Student: Which surface does the binder cover? The target is the tetratricopeptide TPR_2 repeat protein from Syntrophothermus: MAGKKKLGMGLDLLLSSVQSSVNQPGGIVDWNRIQSVFDQARREDEAGNVFEAYYLYRLASDLVREKGPAITPEAKSLASQSLNNAAVILYEHGYTAQARRLLEKAVQVCPDNLTARDNLNSLLQGG

The starting design is this minibinder: QYSGLSNEERFKLFFELVKLAKEEGFPDLTENEMVDLFMEAQRQGAYSVEEIREFLRKKKAEQ

Co-folded model of the target and the binder:
């Protein structure tokens, strides 16, 4: 089973993971840190340390928001992916209302995040 | 790995901390600030609702 990133499984997780092939940090140390936090969150998630993963996904999203005008499409996508993955963890543990709030934020941050939109729609359909 | 706590129990304690922080009169914290507060409580060995409440009372007294 592929994972916890989506209420329904699909290609969107794969597409979001390969999106950054040309995304080089503009020399900003903060971007490298944000990417590192997200990568660690994924490692914790895969290891079954899902509360640690949830924390790190939330941290990655918050670090992007702190940069304000540094809202490149890549940064928006990473923050949205982080919120989406945190929401999936909450949903899988029965915290549906909190998961919905995070998915709404994920779509707000990056309206083009199809994974977050699909997850939000699935949750609203009541499954 | 936390002794005796499943992931479900850790999330339950986290959301109990959110509830208790409101009861103890903490200001409106962001969701990320609540997660940071919970991780600090866990590092200090708070693994039950009573221990979380004591952690929060001590933390508030530091303000």
């Amino acid at each position: 089973m592929a994972g916890k990133k989506k209420l329904g499984m699909g290609l969107d997780l794969l597409l979001s993971s390969v999106q950054s092939s040309v995304n080089q940090p503009g020399g900003i140390v903060d971007w490298n840190r944000i990417q590192s936090v997200f990568d660690q969150a994924r490692r914790e998630d895969e290891a079954g340390n899902v509360f640690e993963a949830y924390y790190l996904y939330r941290l990655a999203s918050d670090l992007v928001r702190e940069k304000g005008p540094a809202i490149t499409p890549e940064a928006k996508s990473l923050a949205s992916q982080s919120l989406n993955n945190a929401a999936v963890i909450l949903y899988e543990h029965g915290y549906t209302a909190q998961a919905r709030r995070l998915l709404e934020k994920a779509v707000q941050v990056c309206p083009d995040n199809l994974t977050a939109r699909d997850n939000l729609n699935s949750l609203l359909q009541g499954g | 790995q936390y002794s005796g706590l499943s992931n479900e129990e850790r999330f339950k304690l986290f959301f109990e901390l959110v509830k208790l922080a409101k009861e103890e009169g903490f200001p409106d914290l962001t969701e990320n600030e609540m997660v940071d507060l919970f991780m600090e409580a866990q590092r200090q060995g708070a693994y039950s609702v009573e221990e979380i409440r004591e952690f929060l009372r001590k933390k508030k007294a530091e303000q």

Tutor: It covers a mostly helical face. The binder's first helix meets a hydrophobic patch including target Phe51, Leu90 and Tyr95, while its second reaches Tyr55 and the charged Arg58, Asp62 and Arg101. All structures and binding effects here are computed from modelled interfaces, not measured.

Student: The first trial is F11Y with E31R. Binder Phe11 nestles among target Phe51, Tyr54, Ile89, Leu90, His93 and Tyr95, and Glu31 forms salt bridges with target Arg58 and Arg101. Can I order this without risking binding?

Tutor: No, predicted binding drops sharply. No reliable complex emerges. A hydroxyl may suit that greasy pocket poorly, and the new arginine would face positive charges.

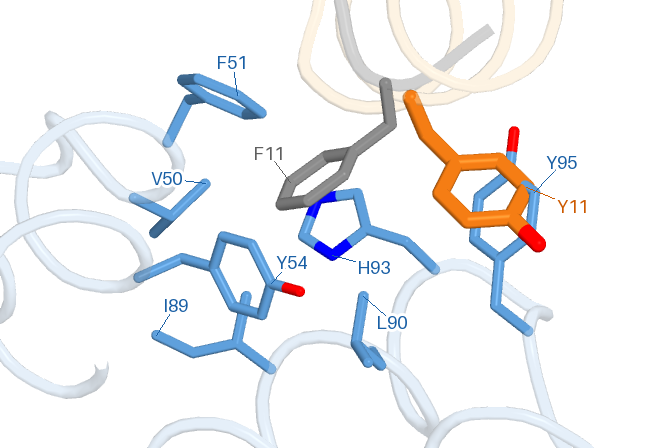
F11Y overlaid on the earlier pose near target Phe51, Leu90 and Tyr95, with the old side chain gray, the new orange and target residues blue. The close-ups each come from a single predicted structure, whose polar contacts are dashed; the text follows the consensus of the predictions, so the two can differ.

Student: Do F11M and E31D, at those same positions, raise, lower or preserve binding?

Tutor: They lower predicted binding greatly, leaving the placement uncertain. Methionine stays hydrophobic and aspartate stays negative, so ring shape or reach may matter too.

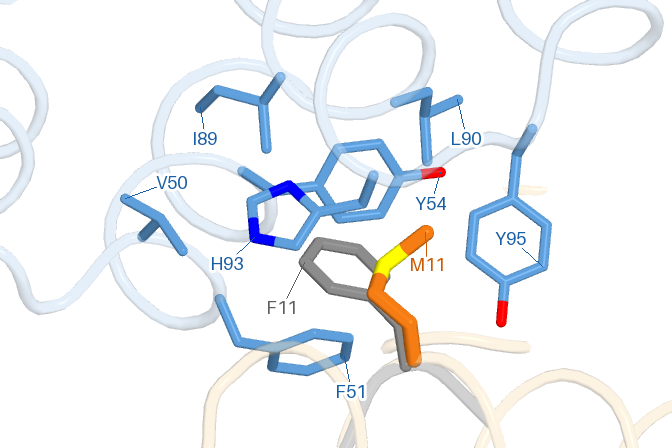
F11M overlaid on the earlier pose near target Phe51, Tyr54 and Leu90.

Student: Binder Arg10 pairs with target Glu52, while Gln42 has no lasting partner. How would you describe the impact of R10K with Q42M?

Tutor: Positive, by prediction, so this becomes the working design. Lys10 keeps the salt bridge and also leans on target Phe51, while Met42 makes no consistent contact. The added packing may help, though polar contacts elsewhere are both gained and lost.

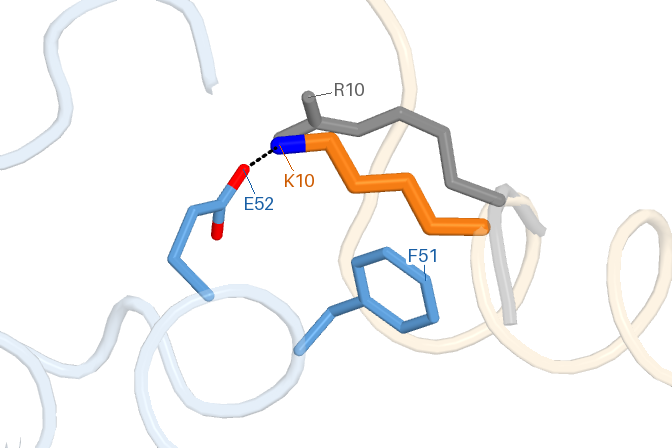
R10K beside target Phe51 and Glu52, with the old binder overlaid on the new pose.

Student: Binder Lys10 and Phe14 both touch target Phe51. What affinity change is expected for K10H with F14N?

Tutor: A large predicted decrease, with no dependable pose. Histidine probably weakens the pairing with target Glu52, and asparagine offers Phe51 little hydrophobic surface.

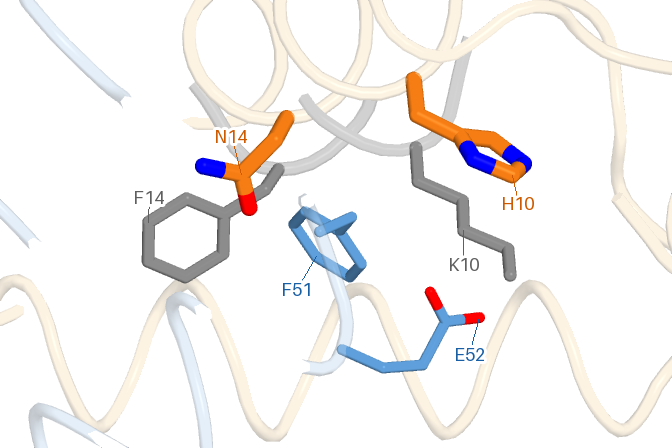
K10H and F14N beside target Phe51 and Glu52.

Student: Binder Asn7 hydrogen-bonds to the backbone of target Gly48 and Val50, and Phe38 rests against target Phe51. Can I safely order N7R with F38Y?

Tutor: No, binding is expected to fall steeply. The binder finds no convincing placement. Arginine may be too long for those backbone bonds, though tyrosine's hydroxyl could also interfere.

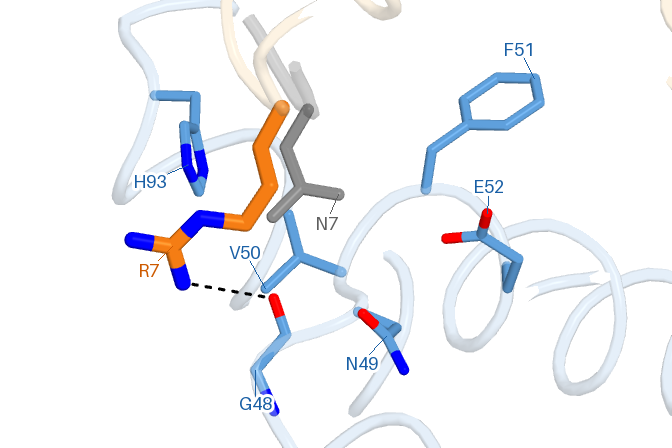
N7R near target Gly48, Val50 and Phe51.

Student: Next come F11E, N32Q and F38Y. Binder Asn32 hydrogen-bonds to target Asp62, and both phenylalanines touch target Phi51's patch. Is binding raised, lowered or preserved?

Tutor: Greatly lowered, in the prediction, with no trustworthy structure. Burying a charge in Phe11's pocket is a plausible cause, but the other mutations cannot be cleared.

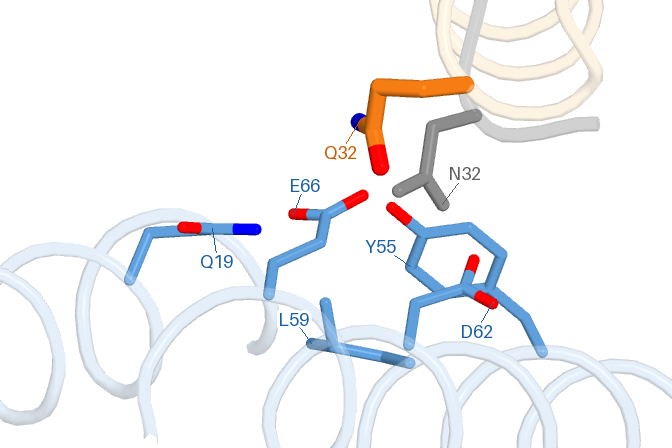
N32Q overlaid on the earlier pose near target Tyr55, Leu59 and Asp62.

Student: Binder Phe14 touches target Phe51, and Val35 touches target Tyr55. What impact do F14L and V35I have?

Tutor: A positive one, most likely, and both carry forward. Leu14 still meets Phe51, so that contact needs no ring. Ile35 spans target Tyr54, Tyr55 and Arg58, suggesting its extra carbon fills space. Binder Glu31 also regains a bridge to target Arg101 that the previous working design lacks.

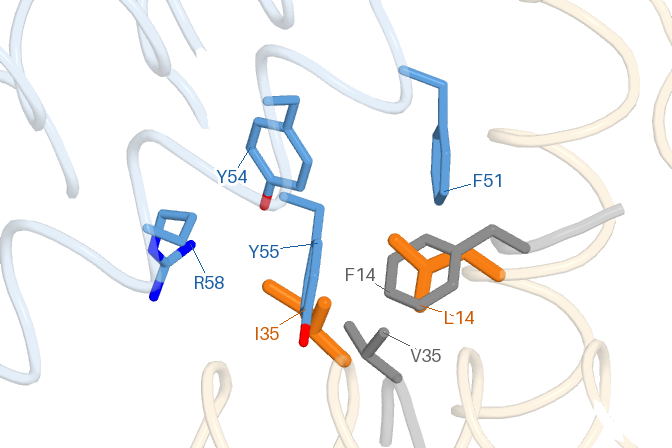
V35I and F14L beside target Phe51, Tyr54, Tyr55 and Arg58.

Student: What is the expected affinity change for F11D, N32T and F38L? Binder Phe11 fills its pocket, Asn32 bonds to target Arg58 and Asp62, and Phe38 meets target Phe51.

Tutor: A steep computed decrease, and the pose is unresolved. Aspartate in a hydrophobic pocket seems costly, and the other smaller side chains may fall short of their partners.

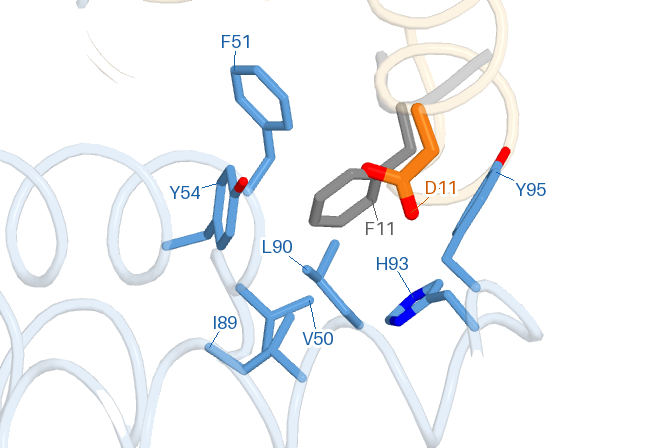
F11D overlaid on the earlier pose near target Phe51, Ile89 and Leu90.

Student: Binder Leu14 and Phe38 both lie against target Phe51. Can I order L14M with F38L without worry?

Tutor: No, predicted binding drops. The binder shifts, and Met14 reaches target Tyr54 as well as Phe51, but Leu38 only grazes Phe51. Losing the larger ring may outweigh methionine's reach.

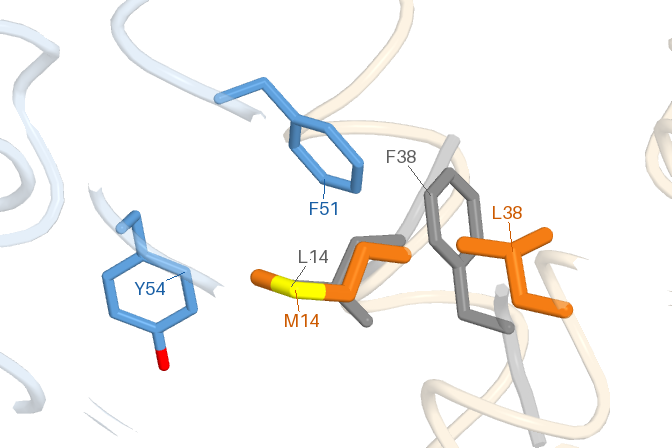
L14M and F38L beside target Phe51 and Tyr54.

Student: Binder Gln1, in a loop, has no regular partner, while Phe15 sits against target Leu90, Tyr95 and Gln98. Do Q1I and F15Y raise, lower or preserve binding?

Tutor: They lower modelled binding. Ile1 stays unengaged, and Tyr15 merely brushes Gln98. The hydroxyl probably keeps the ring from settling into its hydrophobic site.

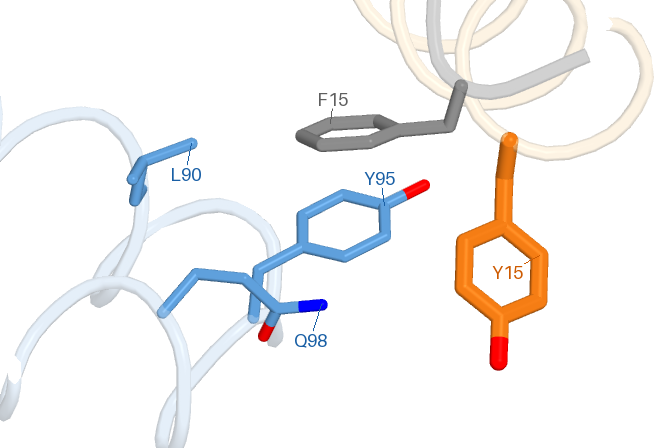
F15Y beside target Leu90, Tyr95 and Gln98.

Student: How would you describe F15Q with M42R? Binder Phe15 sits as before, and Met42 just skims target Leu11.

Tutor: Strongly negative, most likely, with no credible complex predicted. Both mutations make a hydrophobic side chain polar. Phe15 has more contact to lose, so I suspect that one.

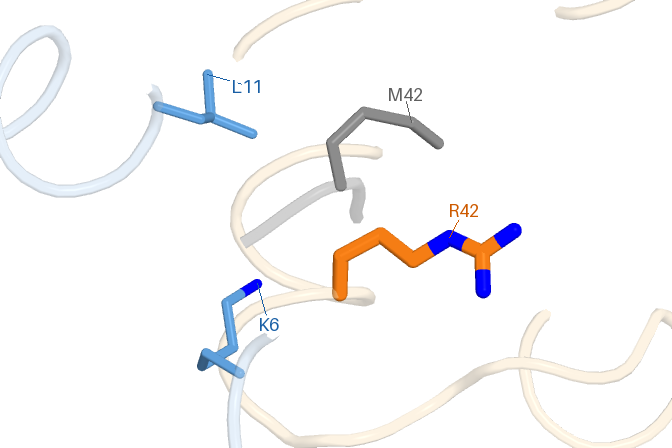
M42R overlaid on the earlier pose near target Lys6 and Leu11.

Student: Binder Asp36 grazes target Tyr55, Met39 touches target Leu15 and Tyr55, and Arg43 touches that leucine too. What affinity change is expected from D36M, M39W and R43F?

Tutor: A predicted decrease. Met36 meets target Val22 and Tyr55, Trp39 meets Phe51 and Tyr55, and Phe43 meets Phe51. However, the binder moves, and its Tyr2 and Asn7 lose hydrogen bonds. The added bulk may displace it from a better fit.

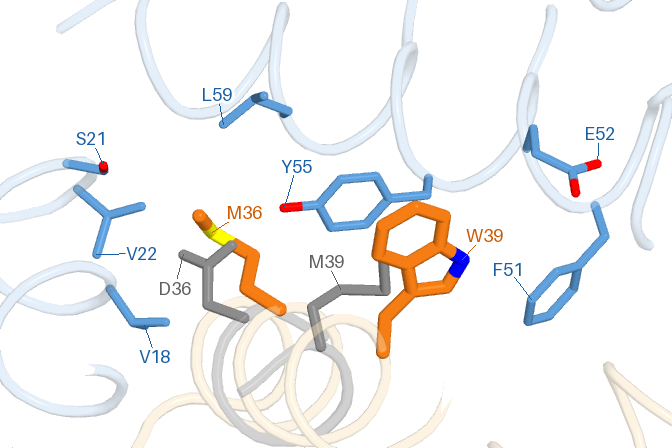
M39W and D36M near target Val22, Phe51 and Tyr55, with the old binder overlaid on the new pose.

Student: Binder Asn32 bonds to target Arg58 and Asp62, and Arg43 lies against target Leu15. Can I order N32W with R43E without losing binding?

Tutor: Yes, predicted binding improves, making this the working design. Trp32 spreads over target Tyr55, Arg58, Leu59 and Asp62, still hydrogen-bonding to Asp62, while Glu43 keeps the Leu15 contact. The broad ring plausibly helps, although neither mutation is tested alone.

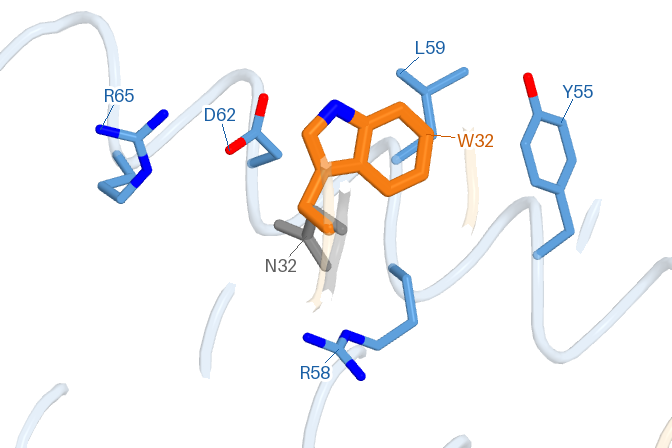
N32W beside target Tyr55, Arg58, Leu59 and Asp62.

Student: Do F11W, E31L and F38L raise, lower or preserve binding? Both binder phenylalanines touch target Phe51, and Glu31 bridges target Arg58 and Arg101.

Tutor: They lower it heavily in the prediction, and no pose is convincing. Tryptophan may overfill Phe11's pocket, Leu31 cannot form salt bridges, and Leu38 offers less surface.

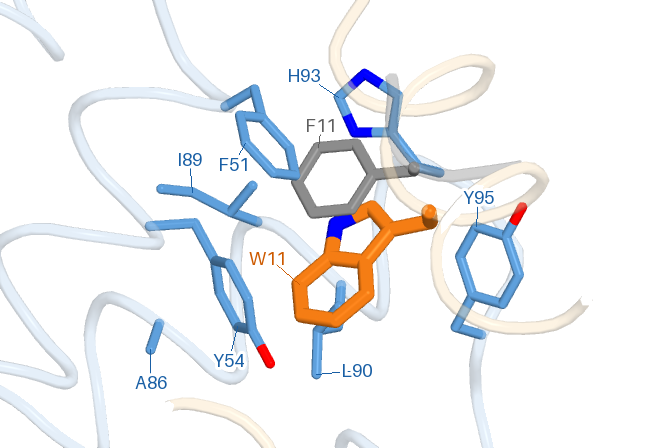
F11W overlaid on the earlier pose near target Phe51, Ile89 and His93.

Student: Binder Met39 touches target Tyr55, and Glu43 touches target Leu15. What is the impact of M39A with E43R?

Tutor: Negative, most likely. Ala39 meets target Leu11 and Leu15, and Arg43 pairs with target Asp12. But binder Trp32 leaves target Tyr55 and Arg58, and Glu31 loses target Arg101, which may cost more than the new contacts return.

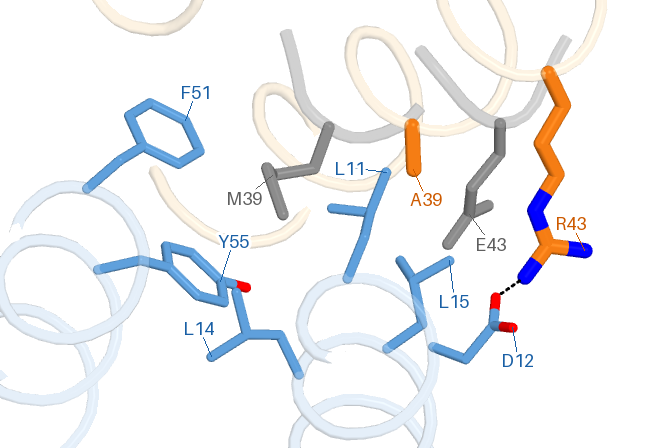
M39A and E43R near target Leu11, Asp12, Leu15 and Tyr55.

Student: Binder Glu31 bridges the target arginines, and Trp32 covers the patch around target Leu59. What affinity change is expected for E31Y with W32D?

Tutor: A large predicted decrease. Tyr31 takes over tryptophan's patch and bonds to the backbone of target Tyr55, while Asp32 hardly reaches Leu59. Position 31's salt bridges vanish, as do backbone bonds made by binder Asn7, and the new packing apparently cannot compensate.

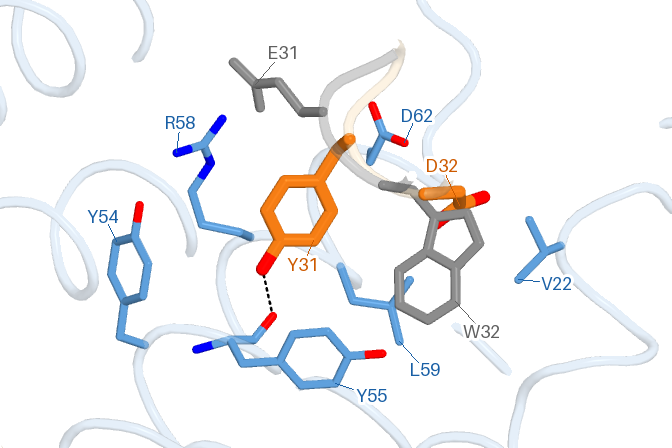
E31Y and W32D near target Tyr55, Arg58, Leu59 and Asp62, with the old binder overlaid on the new pose.

Student: Can I order L20K, W32D and M39A without worry? Binder Leu20 has no lasting target contact, Trp32 covers that same patch, and Met39 touches target Tyr55.

Tutor: Yes, binding is predicted to improve, and all three join the working design. The binder shifts, so Asp32 pairs with target Lys105, binder Asp36 pairs with target Arg58, and Ala39 meets target Tyr54. Lys20 remains unengaged. W32D and M39A each appear in an earlier losing variant, so their value seems to depend on their companions and the pose.

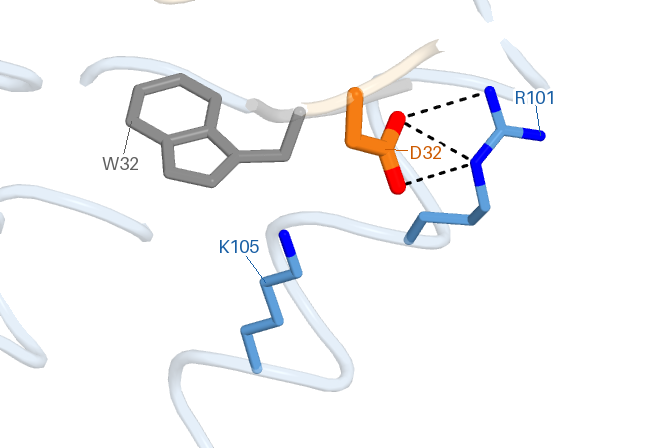
W32D near target Arg101 and Lys105, with the old binder overlaid on the new pose.

Student: Binder Ser3, in a loop, has no consistent partner. Glu43 now touches target Phe51 and Tyr55, close to the like-charged Glu52. Do S3N and E43R raise, lower or preserve binding?

Tutor: They lower predicted binding. Asn3 stays unengaged, and Arg43 gains a salt bridge to Glu52 but leaves Phe51, while binder Ala39 loses target Tyr54. Lost packing might outweigh the better charge match, but the contacts do not settle it.

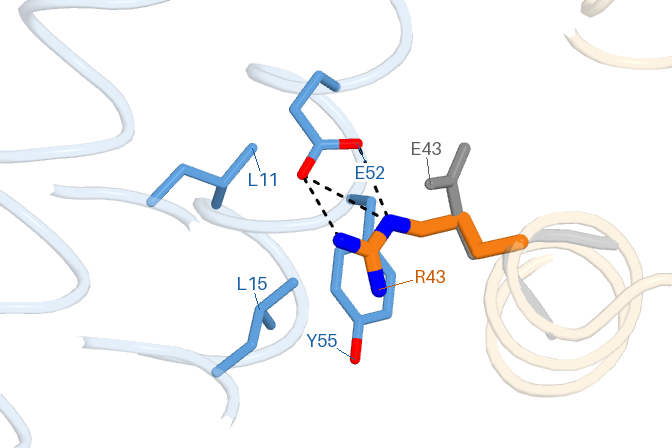
E43R near target Glu52 and Tyr55, with the old binder overlaid on the new pose.

Student: Which design comes out best overall?

Tutor: The one carrying R10K, F14L, L20K, N32D, V35I, M39A, Q42M and R43E. It has a confidently modelled interface and is predicted to bind far better than the start: QYSGLSNEEKFKLLFELVKKAKEEGFPDLTEDEMIDLFAEAMEQGAYSVEEIREFLRKKKAEQ

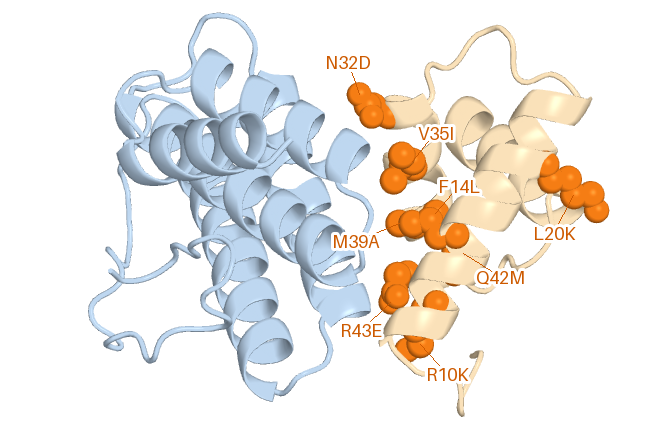
The final complex, with the target pale blue, the binder pale orange and side chains that differ from the start as orange spheres.

Student: So what does this target want from a binder?

Tutor: The predictions favor phenylalanines at binder positions 11 and 15, against the hydrophobic patch around target Leu90 and Tyr95. They keep Asn7 for backbone hydrogen bonds and surround target Phe51 with Lys10, Leu14, Met42 and Glu43. On the second helix, they favor acidic residues at 31, 32 and 36, facing target Arg101, Lys105 and Arg58 respectively. In that pose, Ile35 meets target Gln98 and a small Ala39 fits against target Tyr54.

Every variant replacing binder Asn7, Phe11, Phe15, Glu31 or Phe38 fares worse, although Phe38 makes no steady contact in the final model. Since mutations always come in groups, individual blame remains an inference. The predictions argue against polar groups at 11 and 15, removing the charge at 31, putting arginine back at 43, and adding bulk at 36, 39 and 43 together.